Side-chain replacements in a nanobody against a PAS domain-containing protein

The target was a PAS domain-containing protein from Pseudomonadota.

Target sequence: MKHPTSALLHAYWNGLRGARAAPERGEIEPGEIRHILADSLILEVEPAQHHATVRLAGTRICALFGAELRGRRFAGLWGEGPAADPWRLIEVVVQETVGVVVGLVGTTREGDEIDLELLLLPLRHRGKTQARVIGALSAGSAPIWLGLRPLTALRTVSLRILTNAEGPPEPDLAPEPANDREEPRRPRLVVHRGGRA

Starting nanobody sequence: EVQLVESGGGLVKPGGSLRLSCAASGFVVSVVAMAWFRQAPGKEREFVSAINVMGRIFYADSVKGRFTISRDNAKNSLYLQMNSLRAEDTAVYYCARSLYTTADEPPLNPDYWGQGTLVTVSS

Predicted structure:
């Protein structure tokens, strides 16, 4: 996670869930994350219909799109095209009860582009009739036009599955991946050893 | 716990075929990027093929048209069909998982590796 808002939301979420795969929706207390609420969202997910609806969206997120987002289909924020399948992002989070960090590019009608980071984290809900997702959407920069020219489309460019090590001590006999030389020693806390459903 | 168990390696004549299998446990293969790599004796480990989270498939130039990657979500398994095998395909083949993927590039930095299965292509 590159954006501080994503890190703060993830830390809060992770502290709430403890040893569980995810916290309950009702455990989220807005007062505990007041500083990042403007960049936060909650999705209502209907797995059988393969769609998600924006239940809540912070004011800074709404400003990115120049509109109130409550009640809109989440997929409606993506543009037309063969590379965009926002349902896949939701499916990964809900089906496996894991967090994801998504690299996005947002575009305006005028052709402006901005890099964005989307964090999506699963929530549990009593009754299991609907799934919930909490997230944060943050811009990587603040160009002059941001907030003046609304984004009309998002495009997915990268995805990282978050894993959390909540079980026994890390295996000390596992071979290190060959790629640790190309990436500075990333915290192994993003590479989990099972235990996440 | 995460496990990747490769099978299907062996000795085969040039021009022959083998199918490698990789059984995964501790995670679901369809929600991560999955890849095959290989390492010939005295060589660096090299990318062979991958399928990413979005379902896009990648091949190394040296194997395009001869190898086919596939995934069976019901069996939580990854496969590599290798046809028209050549002596230079002799290597230990590794199944790998990557939690990171991009839309347009193969996942070159896996976070978990199987133990490998040996393929020998020889007369």
């Amino acid at each position: 996670m590159k954006h501080p808002t994503s890190a703060l939301l993830h830390a809060y979420w992770n502290g709430l869930r403890g040893a569980r795969a995810a916290p309950e929706r009702g455990e989220i207390e807005p007062g505990e994350i007041r500083h990042i609420l403007a960049d936060s969202l909650i999705l209502e997910v209907e797995p059988a219909q393969h769609h998600a609806t924006v239940r809540l969206a912070g004011t800074r997120i709404c400003a990115l799109f120049g509109a109130e987002l409550r009640g809109r289909r989440f997929a409606g924020l993506w543009g037309e095209g063969p590379a965009a399948d926002p349902w896949r992002l939701i499916e990964v989070v809900v089906q496996e009860t894991v967090g994801v960090v998504v690299g996005l590019v947002g575009t305006t009608r005028e052709g402006d582009e901005i890099d964005l980071e989307l964090l999506l984290l699963p929530l549990r809900h009593r009754g299991k009739t609907q799934a919930r997702v909490i997230g944060a959407l943050s811009a990587g920069s603040a160009p002059i036009w941001l907030g003046l020219r609304p984004l009309t489309a998002l495009r997915t460019v990268s995805l990282r599955i978050l894993t959390n090590a909540e079980g026994p001590p890390e295996p000390d006999l596992a071979p290190e991946p060959a790629n640790d030389r190309e990436e500075p020693r990333r915290p192994r806390l993003v590479v989990h050893r099972g235990g996440r459903a | 716990e995460v496990q990747l168990v490769e099978s299907g390696g062996g000795l085969v004549k040039p021009g022959g075929s083998l199918r490698l299998s990789c059984a995964a446990s501790g995670f679901v293969v369809s929600v991560v990027a999955m890849a095959w790599f290989r390492q010939a004796p005295g060589k660096e480990r090299e990318f062979v093929s991958a399928i990413n989270v979005m379902g896009r498939i990648f091949y190394a130039d040296s194997v395009k048209g001869r190898f086919t990657i596939s995934r069976d979500n019901a069996k939580n398994s990854l496969y590599l069909q290798m046809n028209s095998l050549r002596a230079e395909d002799t290597a230990v083949y590794y199944c790998a998982r990557s939690l990171y993927t991009t839309a347009d590039e193969p996942p070159l930095n896996p976070d978990y590796w199987g133990q490998g299965t040996l393929v020998t292509v020889s007369s």

All structures and binding effects here were model predictions, and experiments might show otherwise.

The first candidate was V31N+Y100E. In the binder, Val31 of CDR1 rested on target Val92 and Glu96, and Tyr100 of CDR3 on target Ser158 and Arg160. Following these replacements, the binder was predicted to bind about as strongly as before, so the start remained the running best. Asn31 added hydrogen bonds to target Gln95 and Glu96, while Glu100 lost target Ser158. A gain and a loss may have cancelled.

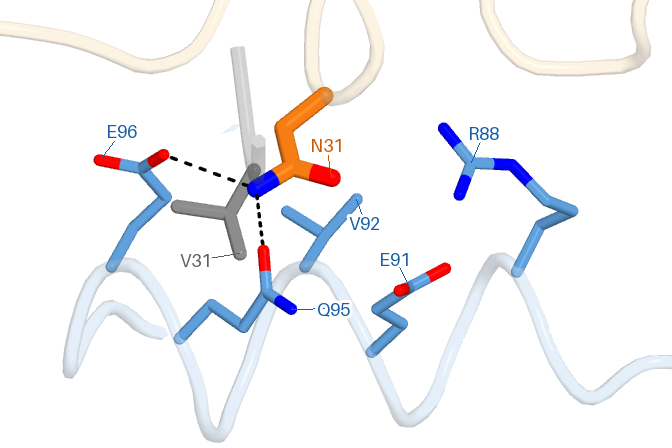
V31N, with the old side chain gray, the new one orange, and target Arg88, Glu91, Val92, Gln95 and Glu96 blue. In every panel, a dashed line is a polar contact in that particular model; the description keeps to bonds found in a majority of the models.

V31D+L99F changed binder Val31 together with Leu99, which paired backbones with target Ile161 and lay against it and Thr163. After these replacements, the binder was expected to bind far more loosely. No reliable pose emerged, although an aspartate beside target Glu96 could have been repelled.

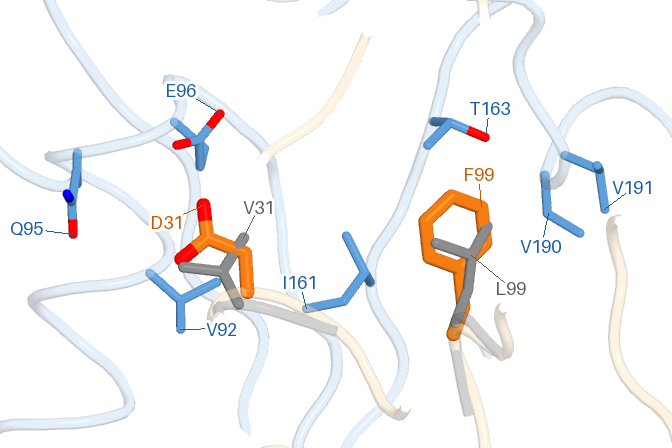
V31D+L99F laid onto the earlier pose, with target Val92, Glu96, Ile161 and Thr163.

L99I+D111S replaced the same leucine and binder Asp111, which had no lasting target contact. The pair was predicted to be strongly unfavorable for binding. The pose shifted, and Ile99 held target Ile161 but lost Thr163. A side chain branching next to the backbone may have fitted this strand poorly.

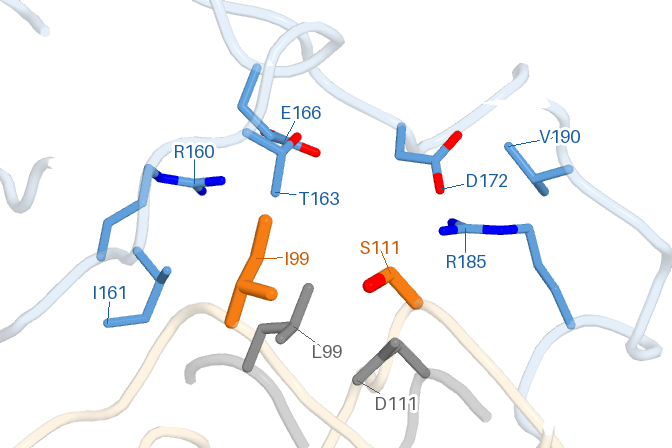
L99I+D111S with target Arg160, Ile161 and Thr163.

V31N+Y100W revisited binder Val31, on the target helix, and Tyr100, on the target strand. The modelled complex bound less tightly than the running best. Asn31 hydrogen-bonded to target Arg88 and Glu96, and Trp100 kept the tyrosine's partners. Only position 100 differed from the first candidate, suggesting that bulky tryptophan suited it less than glutamate.

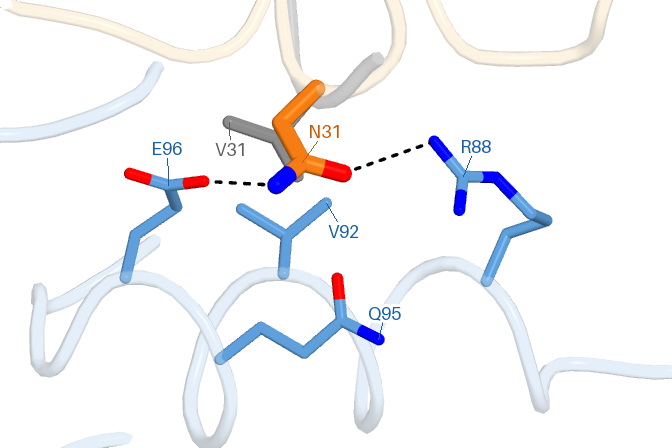
V31N with target Arg88, Val92, Gln95 and Glu96.

R97L+Y100D altered binder Arg97, without a steady target partner, and Tyr100, against target Ser158 and Arg160. Following this change, predicted binding was weaker. The binder sat differently, with Asp100 touching only target Arg160. Opposite charges may not have made up for the lost ring, or Leu97 may have disturbed the loop.

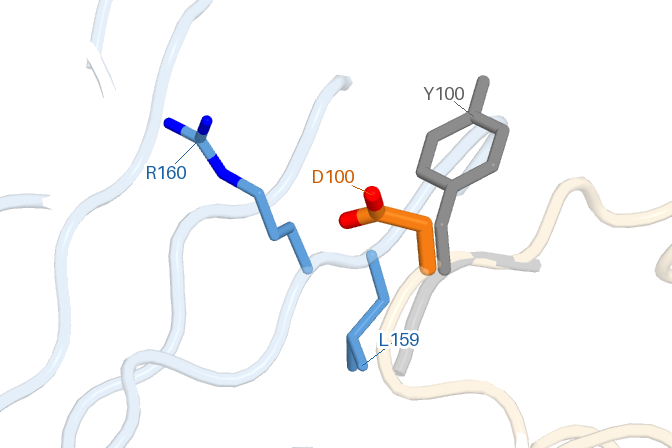
Y100D with target Leu159 and Arg160, the old binder laid onto the new pose.

V31D+N109H replaced binder Val31, beside target Val92 and Glu96, and Asn109, which made no stable contact. Afterward, the binder was expected to bind much more loosely, and it could not be placed with confidence. Both Asp31 candidates had fared alike, consistent with repulsion from target Glu96, though neither isolated it.

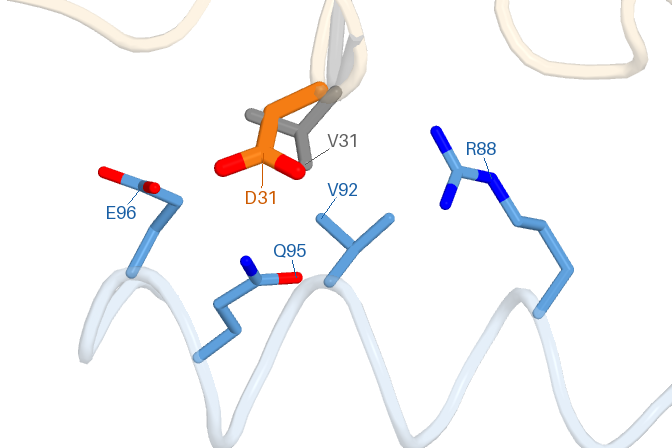
V31D laid onto the earlier pose, with target Arg88, Val92, Gln95 and Glu96.

A103V+N109D changed that same asparagine and binder Ala103, whose only link was a backbone hydrogen bond with target Val157. The pair was predicted to be strongly favorable and became the running best. Val103 kept the bond and packed against target Thr156 and Val157, while binder Met54 met target Arg88 in the shifted pose. Valine probably covered the strand better, though Asp109 may have helped indirectly.

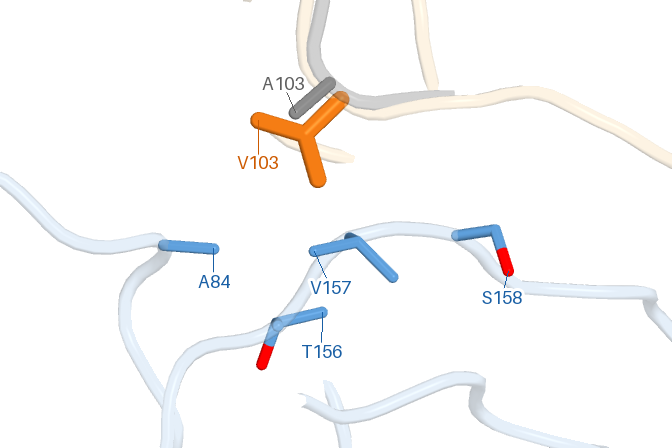
A103V with target Ala84, Thr156, Val157 and Ser158.

S30R+Y100E replaced binder Ser30, whose backbone bonded to target Arg88, and Tyr100, on target Ser158 and Arg160. The computed complex bound less tightly than the running best. In a different pose, Arg30 bonded to target Gln95 and formed a salt bridge with Glu96, but approached the positive Arg88. Glu100 again lost target Ser158. Repulsion and lost packing may have outweighed the new bonds.

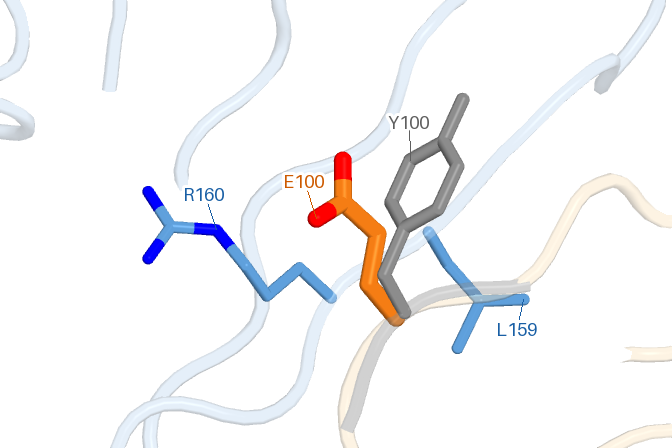
Y100E with target Leu159 and Arg160, the old binder laid onto the new pose.

L99M+V103P changed binder Leu99 and Val103, which paired backbones with target Ile161 and Val157, respectively. Following these replacements, predicted binding was far weaker. The pose changed, and Met99 kept its bond while Pro103 retained only packing. Proline has no backbone NH to donate, so it probably interrupted the strand pairing.

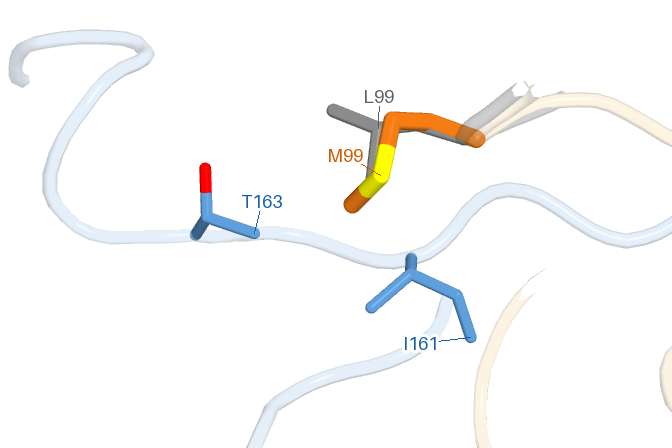
L99M with target Ile161 and Thr163.

V53F+T101N altered binder Val53 of CDR2, which touched target Leu159 and bonded through its backbone to target Arg88, and binder Thr101, backbone-paired with that leucine. After this change, the binder was expected to bind more loosely. Asn101 added a bond to target Leu159, but binder positions 53 and 54 both lost target Arg88. The larger ring may have displaced CDR2.

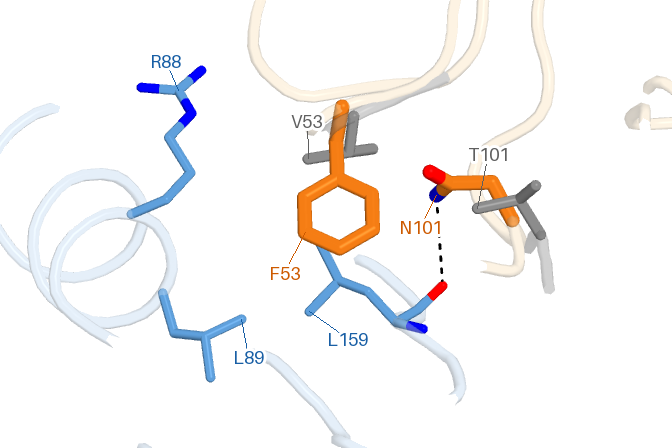
V53F+T101N with target Arg88, Leu89 and Leu159, the old binder laid onto the new pose.

L99I+Y100W replaced neighboring binder residues that together covered target Ser158, Arg160 and Ile161. The combination was computed to be strongly unfavorable. In a changed pose, Ile99 kept its backbone bond but leaned on target Arg160 instead of Ile161, while Trp100 kept the tyrosine's contacts. Each replacement had appeared in an earlier losing pair, so both shapes may have fitted poorly.

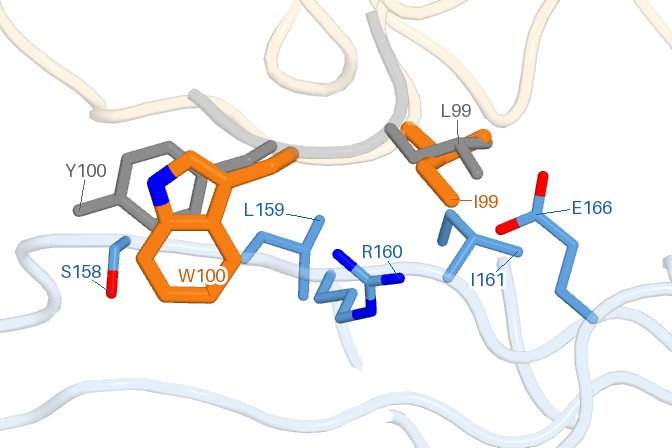
L99I+Y100W with target Ser158, Arg160 and Ile161, the old binder laid onto the new pose.

V53W+V103I enlarged binder Val53, by target Arg88 and Leu159, and binder Val103, on target Thr156 and Val157. The modelled complex bound less tightly than the running best. Trp53 gained packing against target Arg88 and Leu89, but Ile103 kept only its backbone bond. Extra bulk may have loosened the fit along the strand.

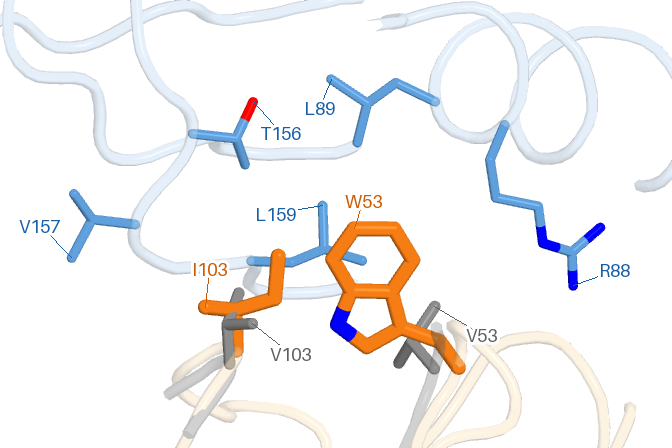
V53W+V103I with target Arg88, Leu89, Thr156 and Val157, the old binder laid onto the new pose.

V32Y+M54F replaced binder Val32, which only grazed target Ile161, and binder Met54, on target Ala84 and Arg88. Following these replacements, the binder was predicted to bind more strongly and became the running best. Tyr32 lay against target Glu96 and Ile161 and hydrogen-bonded to the glutamate. Phe54 kept the methionine's partners and also reached target Leu89, Thr156 and Leu159. Either ring, or both, probably filled unused space.

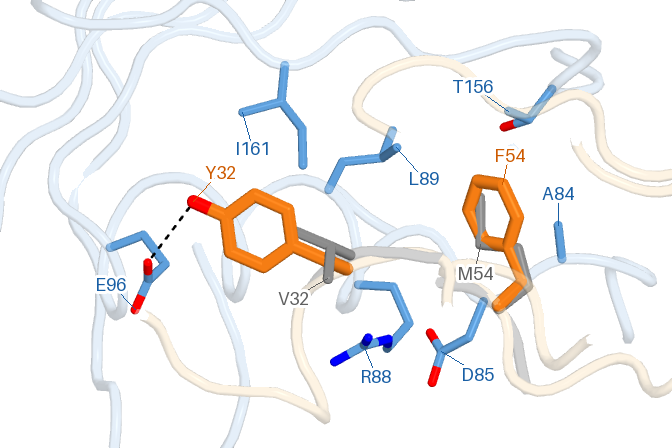
V32Y+M54F with target Arg88, Leu89, Glu96 and Ile161, the old binder laid onto the new pose.

V31K+V103S changed binder Val31, then on target Val92, Gln95 and Glu96, and binder Val103, on target Ala84, Thr156 and Val157. Afterward, the binder was expected to bind more loosely. Lys31 bonded to target Gln95 but came near target Arg88, and Ser103 retained just its backbone bond. Like charges and lost packing were both plausible causes.

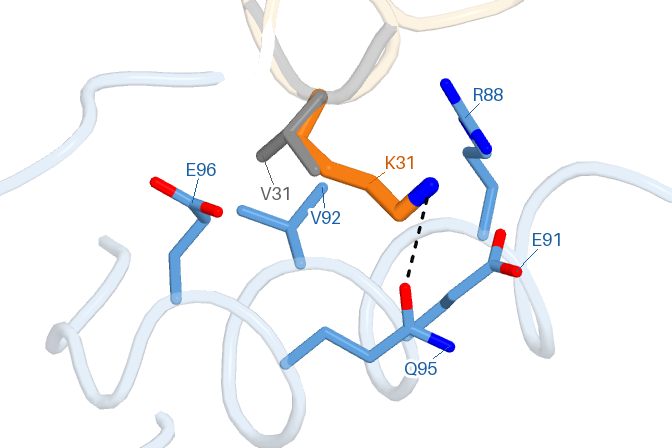
V31K with target Arg88, Glu91, Gln95 and Glu96, the old binder laid onto the new pose.

V31N+Y59E replaced the same helix-facing valine and binder Tyr59, which had no persistent target contact. The pair was predicted to be favorable and became the running best. Asn31 hydrogen-bonded to target Arg88, Gln95 and Glu96, while Glu59 found no steady partner. A neutral amide both donates and accepts hydrogen bonds, which probably suited this mixed-charge patch. Earlier Asn31 candidates had brought no gain, but both had also replaced binder Tyr100.

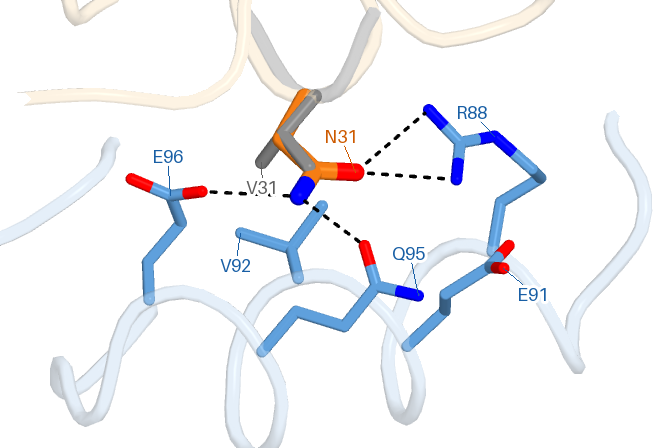
V31N with target Arg88, Val92, Gln95 and Glu96, the old binder laid onto the new pose.

V28T+E105K altered binder Val28, which touched target Glu96 and bonded to it through the backbone, and binder Glu105, which lacked stable contacts. The computed complex bound about as tightly as the running best, which was retained. In a different pose, Thr28 traded packing for another hydrogen bond to target Glu96, perhaps an even exchange.

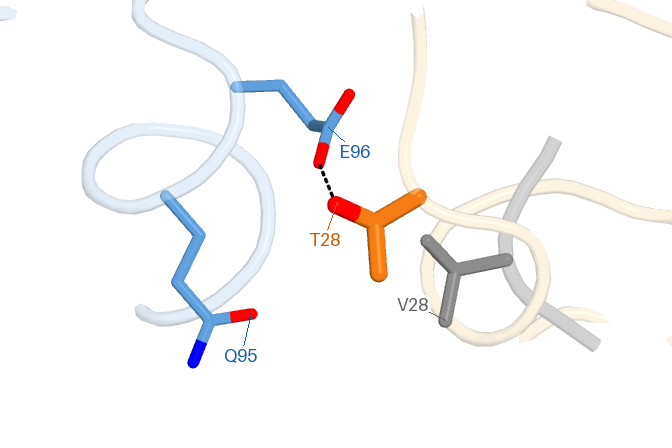
V28T with target Gln95 and Glu96.

Y100L+D111S changed binder Tyr100, still on target Ser158 and Arg160, and binder Asp111, still without a steady partner. Following this change, predicted binding was about as strong as before, and the pair was not kept. Leu100 touched only target Arg160, suggesting that the contact with target Ser158 was dispensable here.

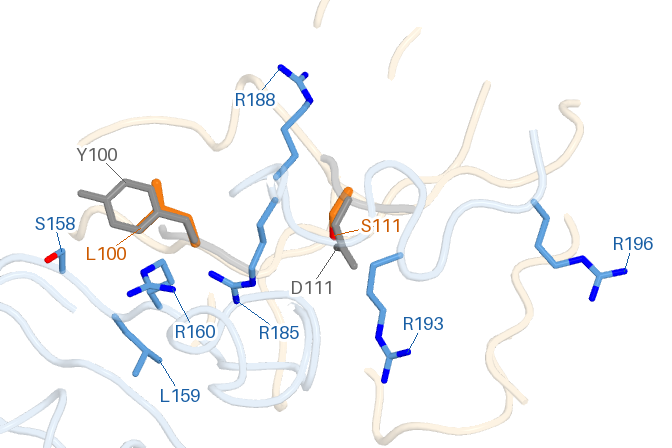
Y100L+D111S with target Ser158, Leu159 and Arg160.

F54Y+P110D replaced binder Phe54, nestled among target Ala84, Arg88, Leu89 and Thr156, and binder Pro110, which made no lasting contact. After these replacements, the binder was expected to bind far more loosely. There was no trustworthy pose to explain why. Burying a hydroxyl could have been costly, as could removing a proline that shaped CDR3.

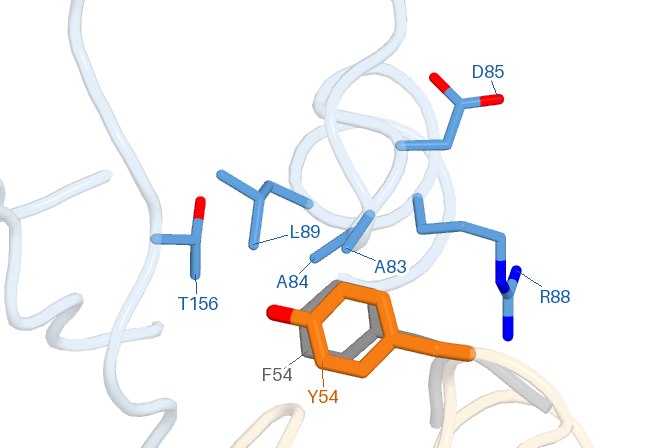
F54Y laid onto the earlier pose, with target Ala84, Arg88, Leu89 and Thr156.

The best design overall carried V31N+V32Y+M54F+Y59E+A103V+N109D. It had a confidently modelled interface and was predicted to bind far better than the start.

Final sequence: EVQLVESGGGLVKPGGSLRLSCAASGFVVSNYAMAWFRQAPGKEREFVSAINVFGRIFEADSVKGRFTISRDNAKNSLYLQMNSLRAEDTAVYYCARSLYTTVDEPPLDPDYWGQGTLVTVSS

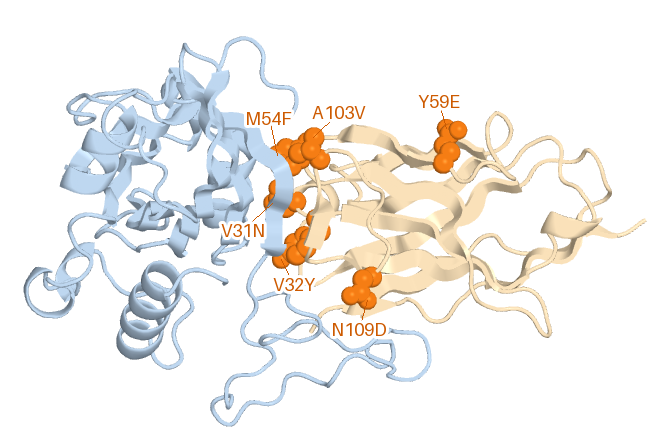
The whole final complex, with the target pale blue, the binder pale orange and side chains that differ from the start as orange spheres.

The predictions favored a binder whose positions 99, 101 and 103 paired backbones with target Ile161, Leu159 and Val157. Leucine at binder position 99, threonine at 101 and valine at 103 served best, while 100 held tyrosine but appeared to tolerate leucine. In CDR2 they favored a compact Val53 beside a hydrophobic ring at 54. In CDR1 they favored neutral hydrogen-bonding side chains, Asn31 and Tyr32, facing the target helix that carries Arg88, Gln95 and Glu96.

In the binder, the predictions argued against charge at 31, arginine at 30, large rings at 53, exchanging Leu99, tryptophan at 100, and proline, serine or isoleucine at 103. Because replacements came in pairs, these preferences remained inferences, and any contribution from binder Glu59 or Asp109 went unexplained by the contacts.